# Nanobody design against a dinitrogenase iron-molybdenum cofactor biosynthesis domain-containing protein

Target, from Desulfurobacteriaceae: MRIAVPVNEDNGLDSTICEHFGHAPYFAIIDVEGESINLSIFPNPAVEHAAGQIPRMLAEKGVNMIIASRMGEKAKLFFKQFGIEAVTGASGTLKDIISRITA

Starting nanobody binder, numbered sequentially: QVQLQESGGGLVQAGGSLRLSCVASGRTSSRMNIVWFRQAPGKERKFVAAIIGALPLYAESVKGRFTISRDNAKNTVHLQMNSLKPEDTAVYYCHSEFNSLGADYWGKGTQVTVSS

Folding the sequences together gives this model.
């Protein structure tokens, strides 16, 4: 399972979840396979106003799921078209997400 | 190879509850990531809930009504569905992404019918 999280910083586990995925300066990638967890963070290469650019970019990286704070229904449909399930309502830091995966 | 088997579907009145199970067999890891989808007649398959390691995730439409849980000893994931509505009527599928070699497994589905 490869999960993307839009984040405000490249600060490892202390990176905060970005409220609007389309404006995120970075994306975190969390790989989960059995007990193994891997985290990487990269700058968002997308131009903000190009619809579908972020879903396509994440799909090319093999992302299966995006965990975000807020997302419009049209954006959720774009992610789904690229085979990415969108889950909303997240807040806090990457540590919060990863500690719950490993609990 | 992995095989997934859903169970626990049926007919229930609105406001009722059902508990679905997804049993994994064959070559499985200690913790599989399991995703529940549902598909109503003539509709696209929709995400319902997932358990990623120990982290439960929910679609907005089921938050507070559905609870996903794992029993690793039995290689089973459960979906407790409370306060069921007619809109929850669908075939429910469990899906496993076991991605050490890109394997993608689906169950055959279980019918849930919620009468008004």
């Amino acid at each position: 399972m490869r999960i993307a999280v839009p984040v405000n910083e490249d600060n490892g586990l202390d990176s905060t979840i970005c409220e609007h995925f389309g404006h995120a300066p970075y994306f975190a990638i969390i790989d989960v396979e059995g007990e193994s967890i891997n985290l990487s963070i990269f700058p968002n290469p997308a131009v903000e106003h190009a619809a579908g650019q972020i879903p396509r970019m994440l799909a090319e990286k093999g992302v299966n799921m995006i965990i975000a704070s807020r997302m419009g229904e049209k954006a959720k449909l774009f992610f789904k078209q690229f085979g990415i399930e969108a889950v909303t309502g997240a807040s806090g830091t990457l540590k919060d997400i990863i500690s719950r995966i490993t609990a | 190879q992995v095989q997934l088997q859903e169970s626990g579907g049926g007919l229930v009145q609105a406001g009722g509850s059902l508990r679905l199970s997804c049993v994994a067999s064959g070559r499985t890891s200690s913790r599989m990531n399991i995703v529940w989808f549902r598909q109503a007649p003539g509709k696209e398959r929709k995400f319902v809930a997932a358990i990623i390691g120990a982290l439960p995730l929910y679609a907005e439409s089921v938050k507070g009504r559905f609870t996903i849980s794992r029993d690793n000893a039995k290689n089973t994931v459960h979906l407790q569905m409370n306060s069921l509505k007619p809109e929850d009527t669908a075939v429910y599928y469990c899906h496993s992404e076991f991605n050490s070699l890109g394997a993608d497994y689906w169950g055959k589905g279980t019918q849930v019918t919620v009468s008004s």

All structures and binding outcomes here are predictions from modelled interfaces, not measurements.

## Variant 1

Q: How does G102R, in the binder's CDR3, affect predicted binding strength?

A: It decreases. Neither side chain holds a target contact, so the cause is unclear. Elsewhere, binder Asn33 loses its hydrogen bond to target Val32, and binder Ala54 switches its backbone bond from target Ile101 to Arg100. The starting sequence remains the working design.

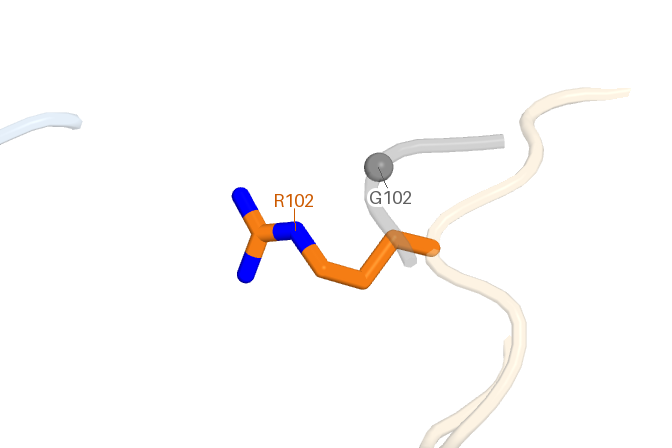
G102R, with no target residue near enough to draw; close-ups show old side chains gray, new ones orange and target residues blue. Each close-up shows one of several predicted models, with close polar atoms joined by dashes; the description keeps to bonds found in a majority of the models.

## Variant 2

Q: Do R31N in CDR1 and A54S in CDR2 compromise predicted recognition of the target?

A: Yes, severely, and no reliable pose emerges. Binder Arg31 forms a salt bridge with target Glu35, which neutral asparagine cannot reproduce, while binder Ala54 rests against target Ala103. Either change could be responsible, and both are dropped.

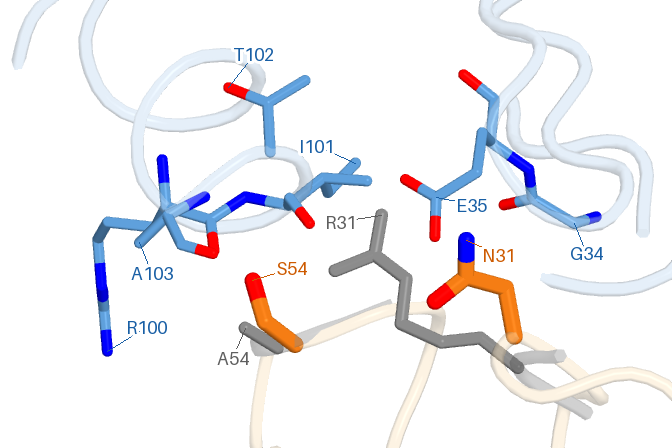
R31N and A54S overlaid on the earlier pose, near target Glu35, Ile101 and Ala103.

## Variant 3

Q: Could S30D and R31W, both in CDR1, cost the binder some of its modelled grip?

A: Yes, the grip loosens sharply, leaving the pose uncertain. Tryptophan removes the salt bridge, and aspartate adds negative charge where Ser30 grazes target Glu35. Repulsion is plausible, but neither change is tested alone.

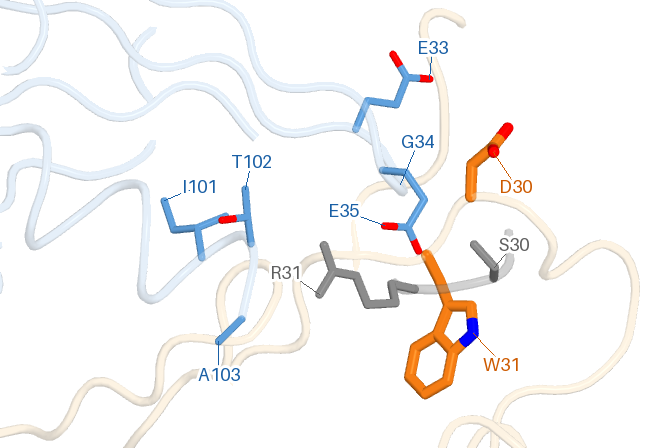
S30D and R31W overlaid on the earlier pose, near target Glu33, Gly34 and Glu35.

## Variant 4

Q: Is S29N, in CDR1, predicted to help or hurt?

A: It hurts greatly. Ser29 brushes target Gly34, whereas asparagine finds no lasting partner. Binder Arg31 and Asn33 lose hydrogen bonds to the target backbone, and framework Phe37 leaves target Glu85, suggesting that the change shifts how the binder sits.

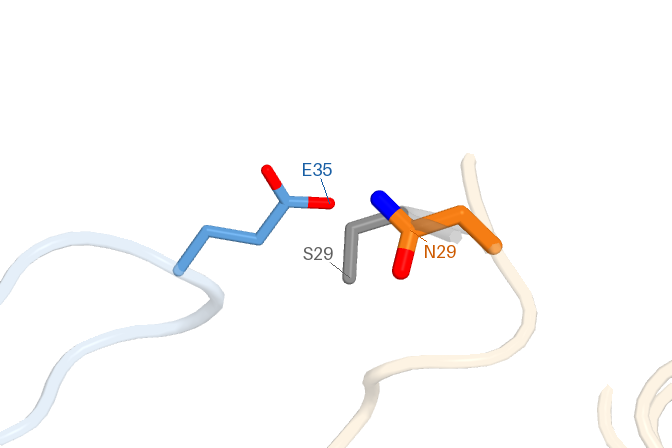
S29N near target Glu35, with the old binder overlaid on the new pose.

## Variant 5

Q: What is the expected impact of A54V and L55R, in CDR2, on binding strength?

A: It falls steeply, with no dependable pose. In the working design, both residues form backbone hydrogen bonds with the target's last helix, and Leu55 lies against target Arg100 and Ile101. Arginine might repel Arg100, or valine might crowd the helix.

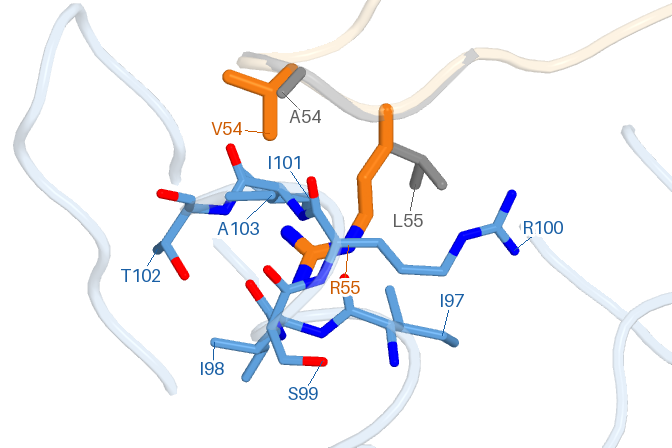
A54V and L55R overlaid on the earlier pose, near target Arg100, Ile101 and Ala103.

## Variant 6

Q: Does L55I alone compromise modelled recognition?

A: Yes, badly, and the binder cannot be placed with confidence. Isoleucine is hydrophobic like leucine but branches nearer the backbone. The fit against target Arg100 and Ile101 therefore seems to depend on shape as well as hydrophobicity.

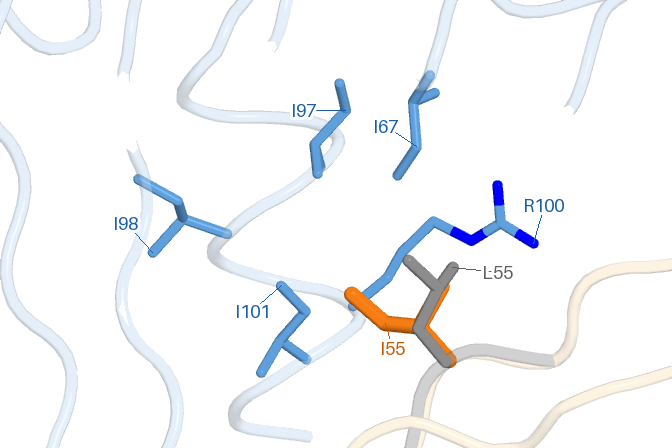
L55I overlaid on the earlier pose, near target Ile97, Arg100 and Ile101.

## Variant 7

Q: Could G53Y in CDR2 and E97P in CDR3 loosen the predicted grip?

A: Yes, drastically, and no convincing pose remains. Binder Gly53 skims target Ile101, where a tyrosine ring may not fit. Binder Glu97 leans on target Met1, and proline could distort the base of CDR3. Their effects cannot be separated.

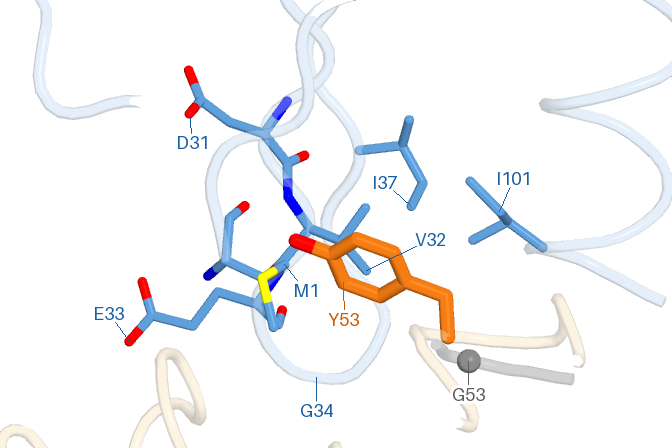
G53Y overlaid on the earlier pose, near target Val32, Ile37 and Ile101.

## Variant 8

Q: Are N33S in CDR1 and L57M in CDR2 expected to help or hurt?

A: They hurt greatly, leaving no trustworthy pose. Binder Asn33 touches target Met1 and hydrogen-bonds to the Val32 backbone, while binder Leu57 covers target Met65, Ile67 and Val87. Serine may be too short, or flexible methionine may suit that hydrophobic patch poorly.

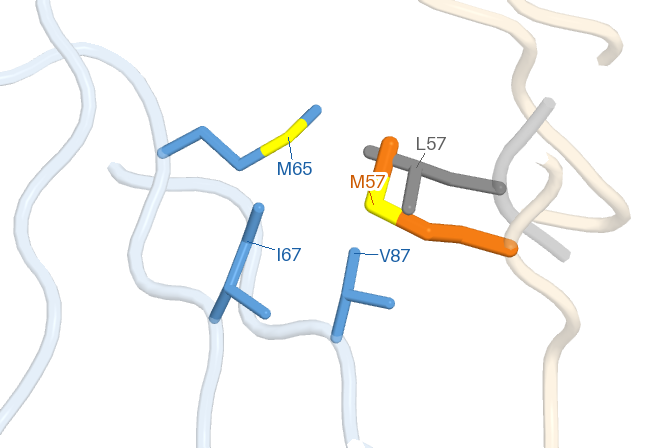
L57M beside target Met65, Ile67 and Val87.

## Variant 9

Q: How do N33P in CDR1 and F98S in CDR3 affect computed binding strength?

A: It increases. Pro33 gives up asparagine's hydrogen bond but nestles against both Met1 and Val32 of the target. Ser98 hydrogen-bonds to target Glu33, where phenylalanine had no stable contact. Binder Ser29 also engages target Gly34 and Glu35, although binder Arg31 and Ala54 lose their bonds to target Ile101. The credit belongs to the pair, and both enter the working design.

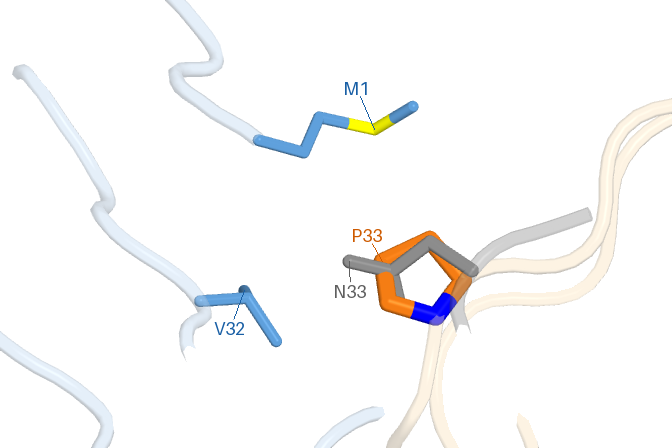
N33P beside target Met1 and Val32.

## Variant 10

Q: Do L57I and E97G compromise predicted recognition?

A: Yes, severely. Ile57 keeps target Met65 and Val87 but misses Ile67, and Gly97 loses the hydrogen bond that glutamate now makes to target Asn64. Framework Phe47 also leaves target Val87. Poorer hydrophobic coverage or a floppier CDR3 could explain the result, and neither change is kept.

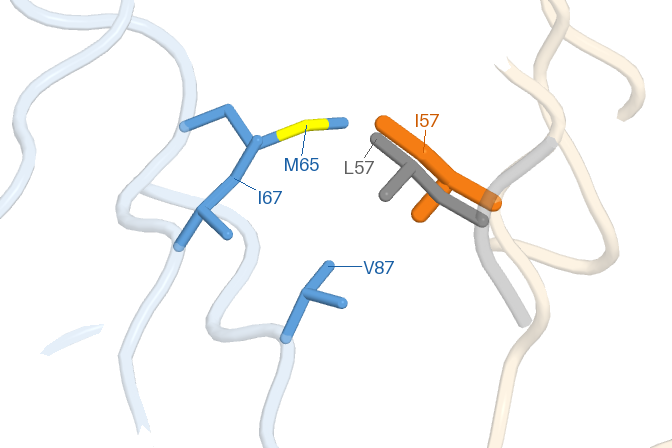
L57I beside target Met65, Ile67 and Val87.

## Variant 11

Q: Could G102R cost the present working design some of its modelled grip?

A: No, the grip tightens, and Arg102 is kept. It again has no steady partner, and binder Phe47 and Ser100 each lose a contact, so the contacts do not explain the gain. The contrast with variant 1 suggests that its effect depends on the surrounding sequence.

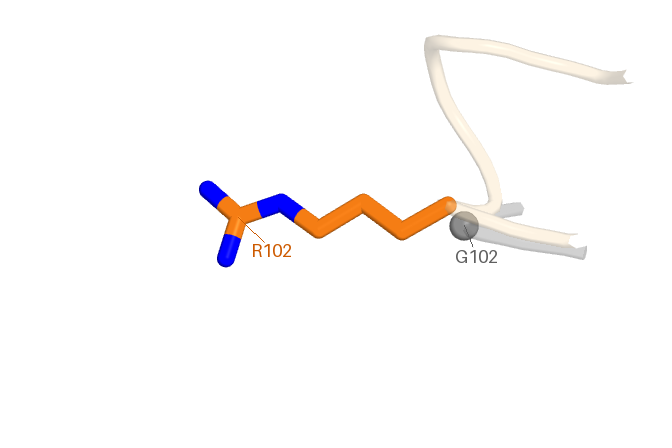
G102R, with no target residue near enough to draw.

## Variant 12

Q: Are S98G and S100N, in CDR3, predicted to help or hurt?

A: They hurt. Both serines hydrogen-bond to target Glu33, and neither replacement holds a target contact. Binder Asn99 loses its backbone bond to Glu33 too. Small hydroxyl side chains appear well suited to this carboxylate, and the serines stay.

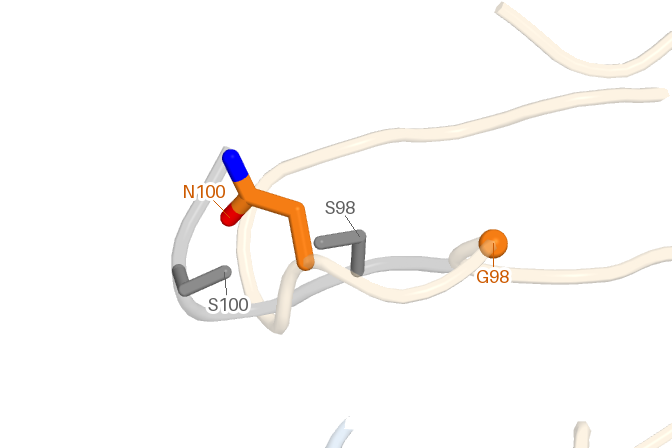
S98G and S100N, with the old binder overlaid on the new pose and no target residue near enough to draw.

## Variant 13

Q: What is the modelled impact of I52Y, in CDR2, on binding strength?

A: It drops sharply, and no clear pose is found. Ile52 sits among target Met1, Ile3, Val32 and Ile101. Tyrosine is probably too bulky, and its hydroxyl too polar, for this hydrophobic cluster.

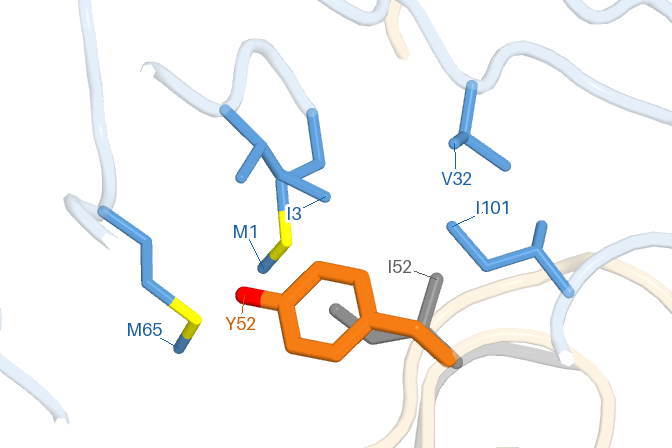
I52Y overlaid on the earlier pose, near target Met1, Ile3, Val32 and Ile101.

## Variant 14

Q: Does E97R compromise predicted recognition?

A: No, recognition improves, and Arg97 joins the working design. Glutamate lies against target Met1 and hydrogen-bonds to its backbone, whereas arginine only grazes Met1 and Asn64. Binder Ser100 regains its backbone bond to target Glu33. The charge reversal may suit the nearby acidic surface, though Arg97 forms no salt bridge.

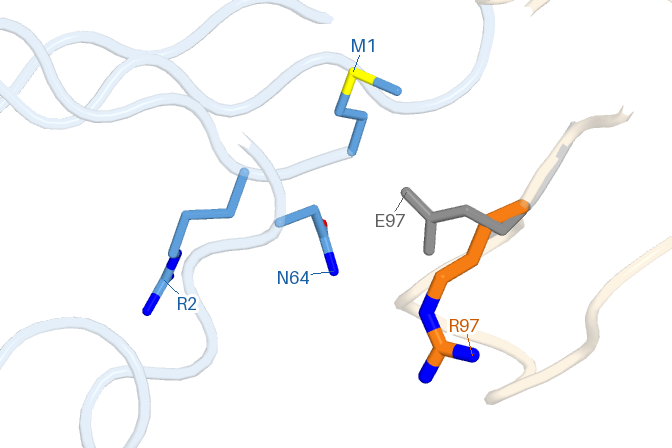
E97R near target Met1, Arg2 and Asn64.

## Variant 15

Q: Could I52T loosen the computed grip?

A: Yes, greatly, with no reliable pose. Threonine branches like isoleucine but is smaller and polar, so it likely underfills the cluster around target Ile3 and Val32. Together with variant 13, this suggests a need for a medium-sized, nonpolar side chain.

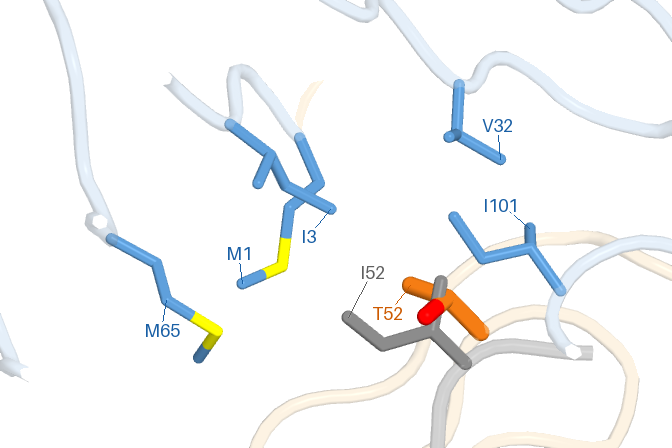
I52T overlaid on the earlier pose, near target Met1, Ile3, Val32 and Ile101.

## Variant 16

Q: Are S29T and R31M expected to help or hurt?

A: Neither: predicted binding is about the same, and the working design stands. Thr29 preserves serine's contacts with target Gly34 and Glu35. Met31 forfeits the salt bridge, and binder Ser30 loses its bonds to Glu35, but methionine lies along target Glu35, Ser36, Ile101 and Thr102. That packing may compensate.

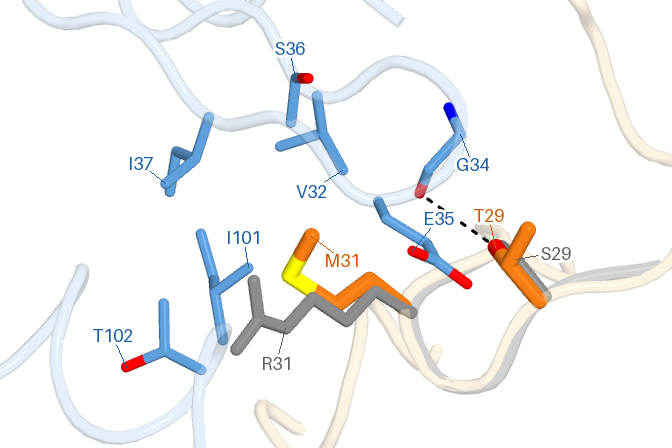
S29T and R31M near target Gly34, Glu35, Ser36, Ile101 and Thr102.

## What this target wants from a binder

The best design is variant 14, which carries N33P, E97R, F98S and G102R and is predicted to bind far better than the start.

Final sequence: QVQLQESGGGLVQAGGSLRLSCVASGRTSSRMPIVWFRQAPGKERKFVAAIIGALPLYAESVKGRFTISRDNAKNTVHLQMNSLKPEDTAVYYCHSRSNSLRADYWGKGTQVTVSS

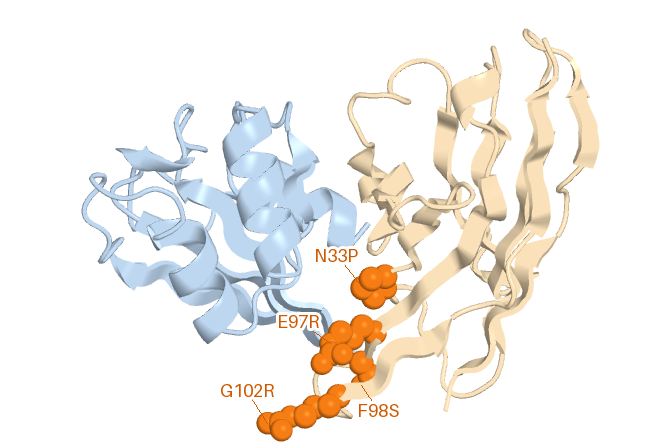
The final complex, with the target pale blue, the binder pale orange and side chains that differ from the start as orange spheres.

The predictions favor closely fitting nonpolar side chains at the binder's core contacts: Ile52 in the cluster around target Ile3 and Val32, Leu55 against target Arg100 and Ile101, and Leu57 over target Met65, Ile67 and Val87. Binder Pro33 adds packing against target Met1 and Val32, while framework Phe37 and Phe47 meet target Glu85.

At target Glu33, Gly34 and Glu35, they favor small hydrogen-bonding partners, namely the binder's serines at 29, 30, 98 and 100. Binder Arg31 pairs with Glu35, although methionine is tolerated alongside Thr29. Arginine is also favored at binder position 97, and at 102 once Pro33 and Ser98 are present.

The predictions argue against asparagine at 29, bulky or polar residues at 52, and even the conservative swap to isoleucine at 55. Replacing Gly53, Ala54 or Leu57 also looks risky, though those changes appear only in pairs.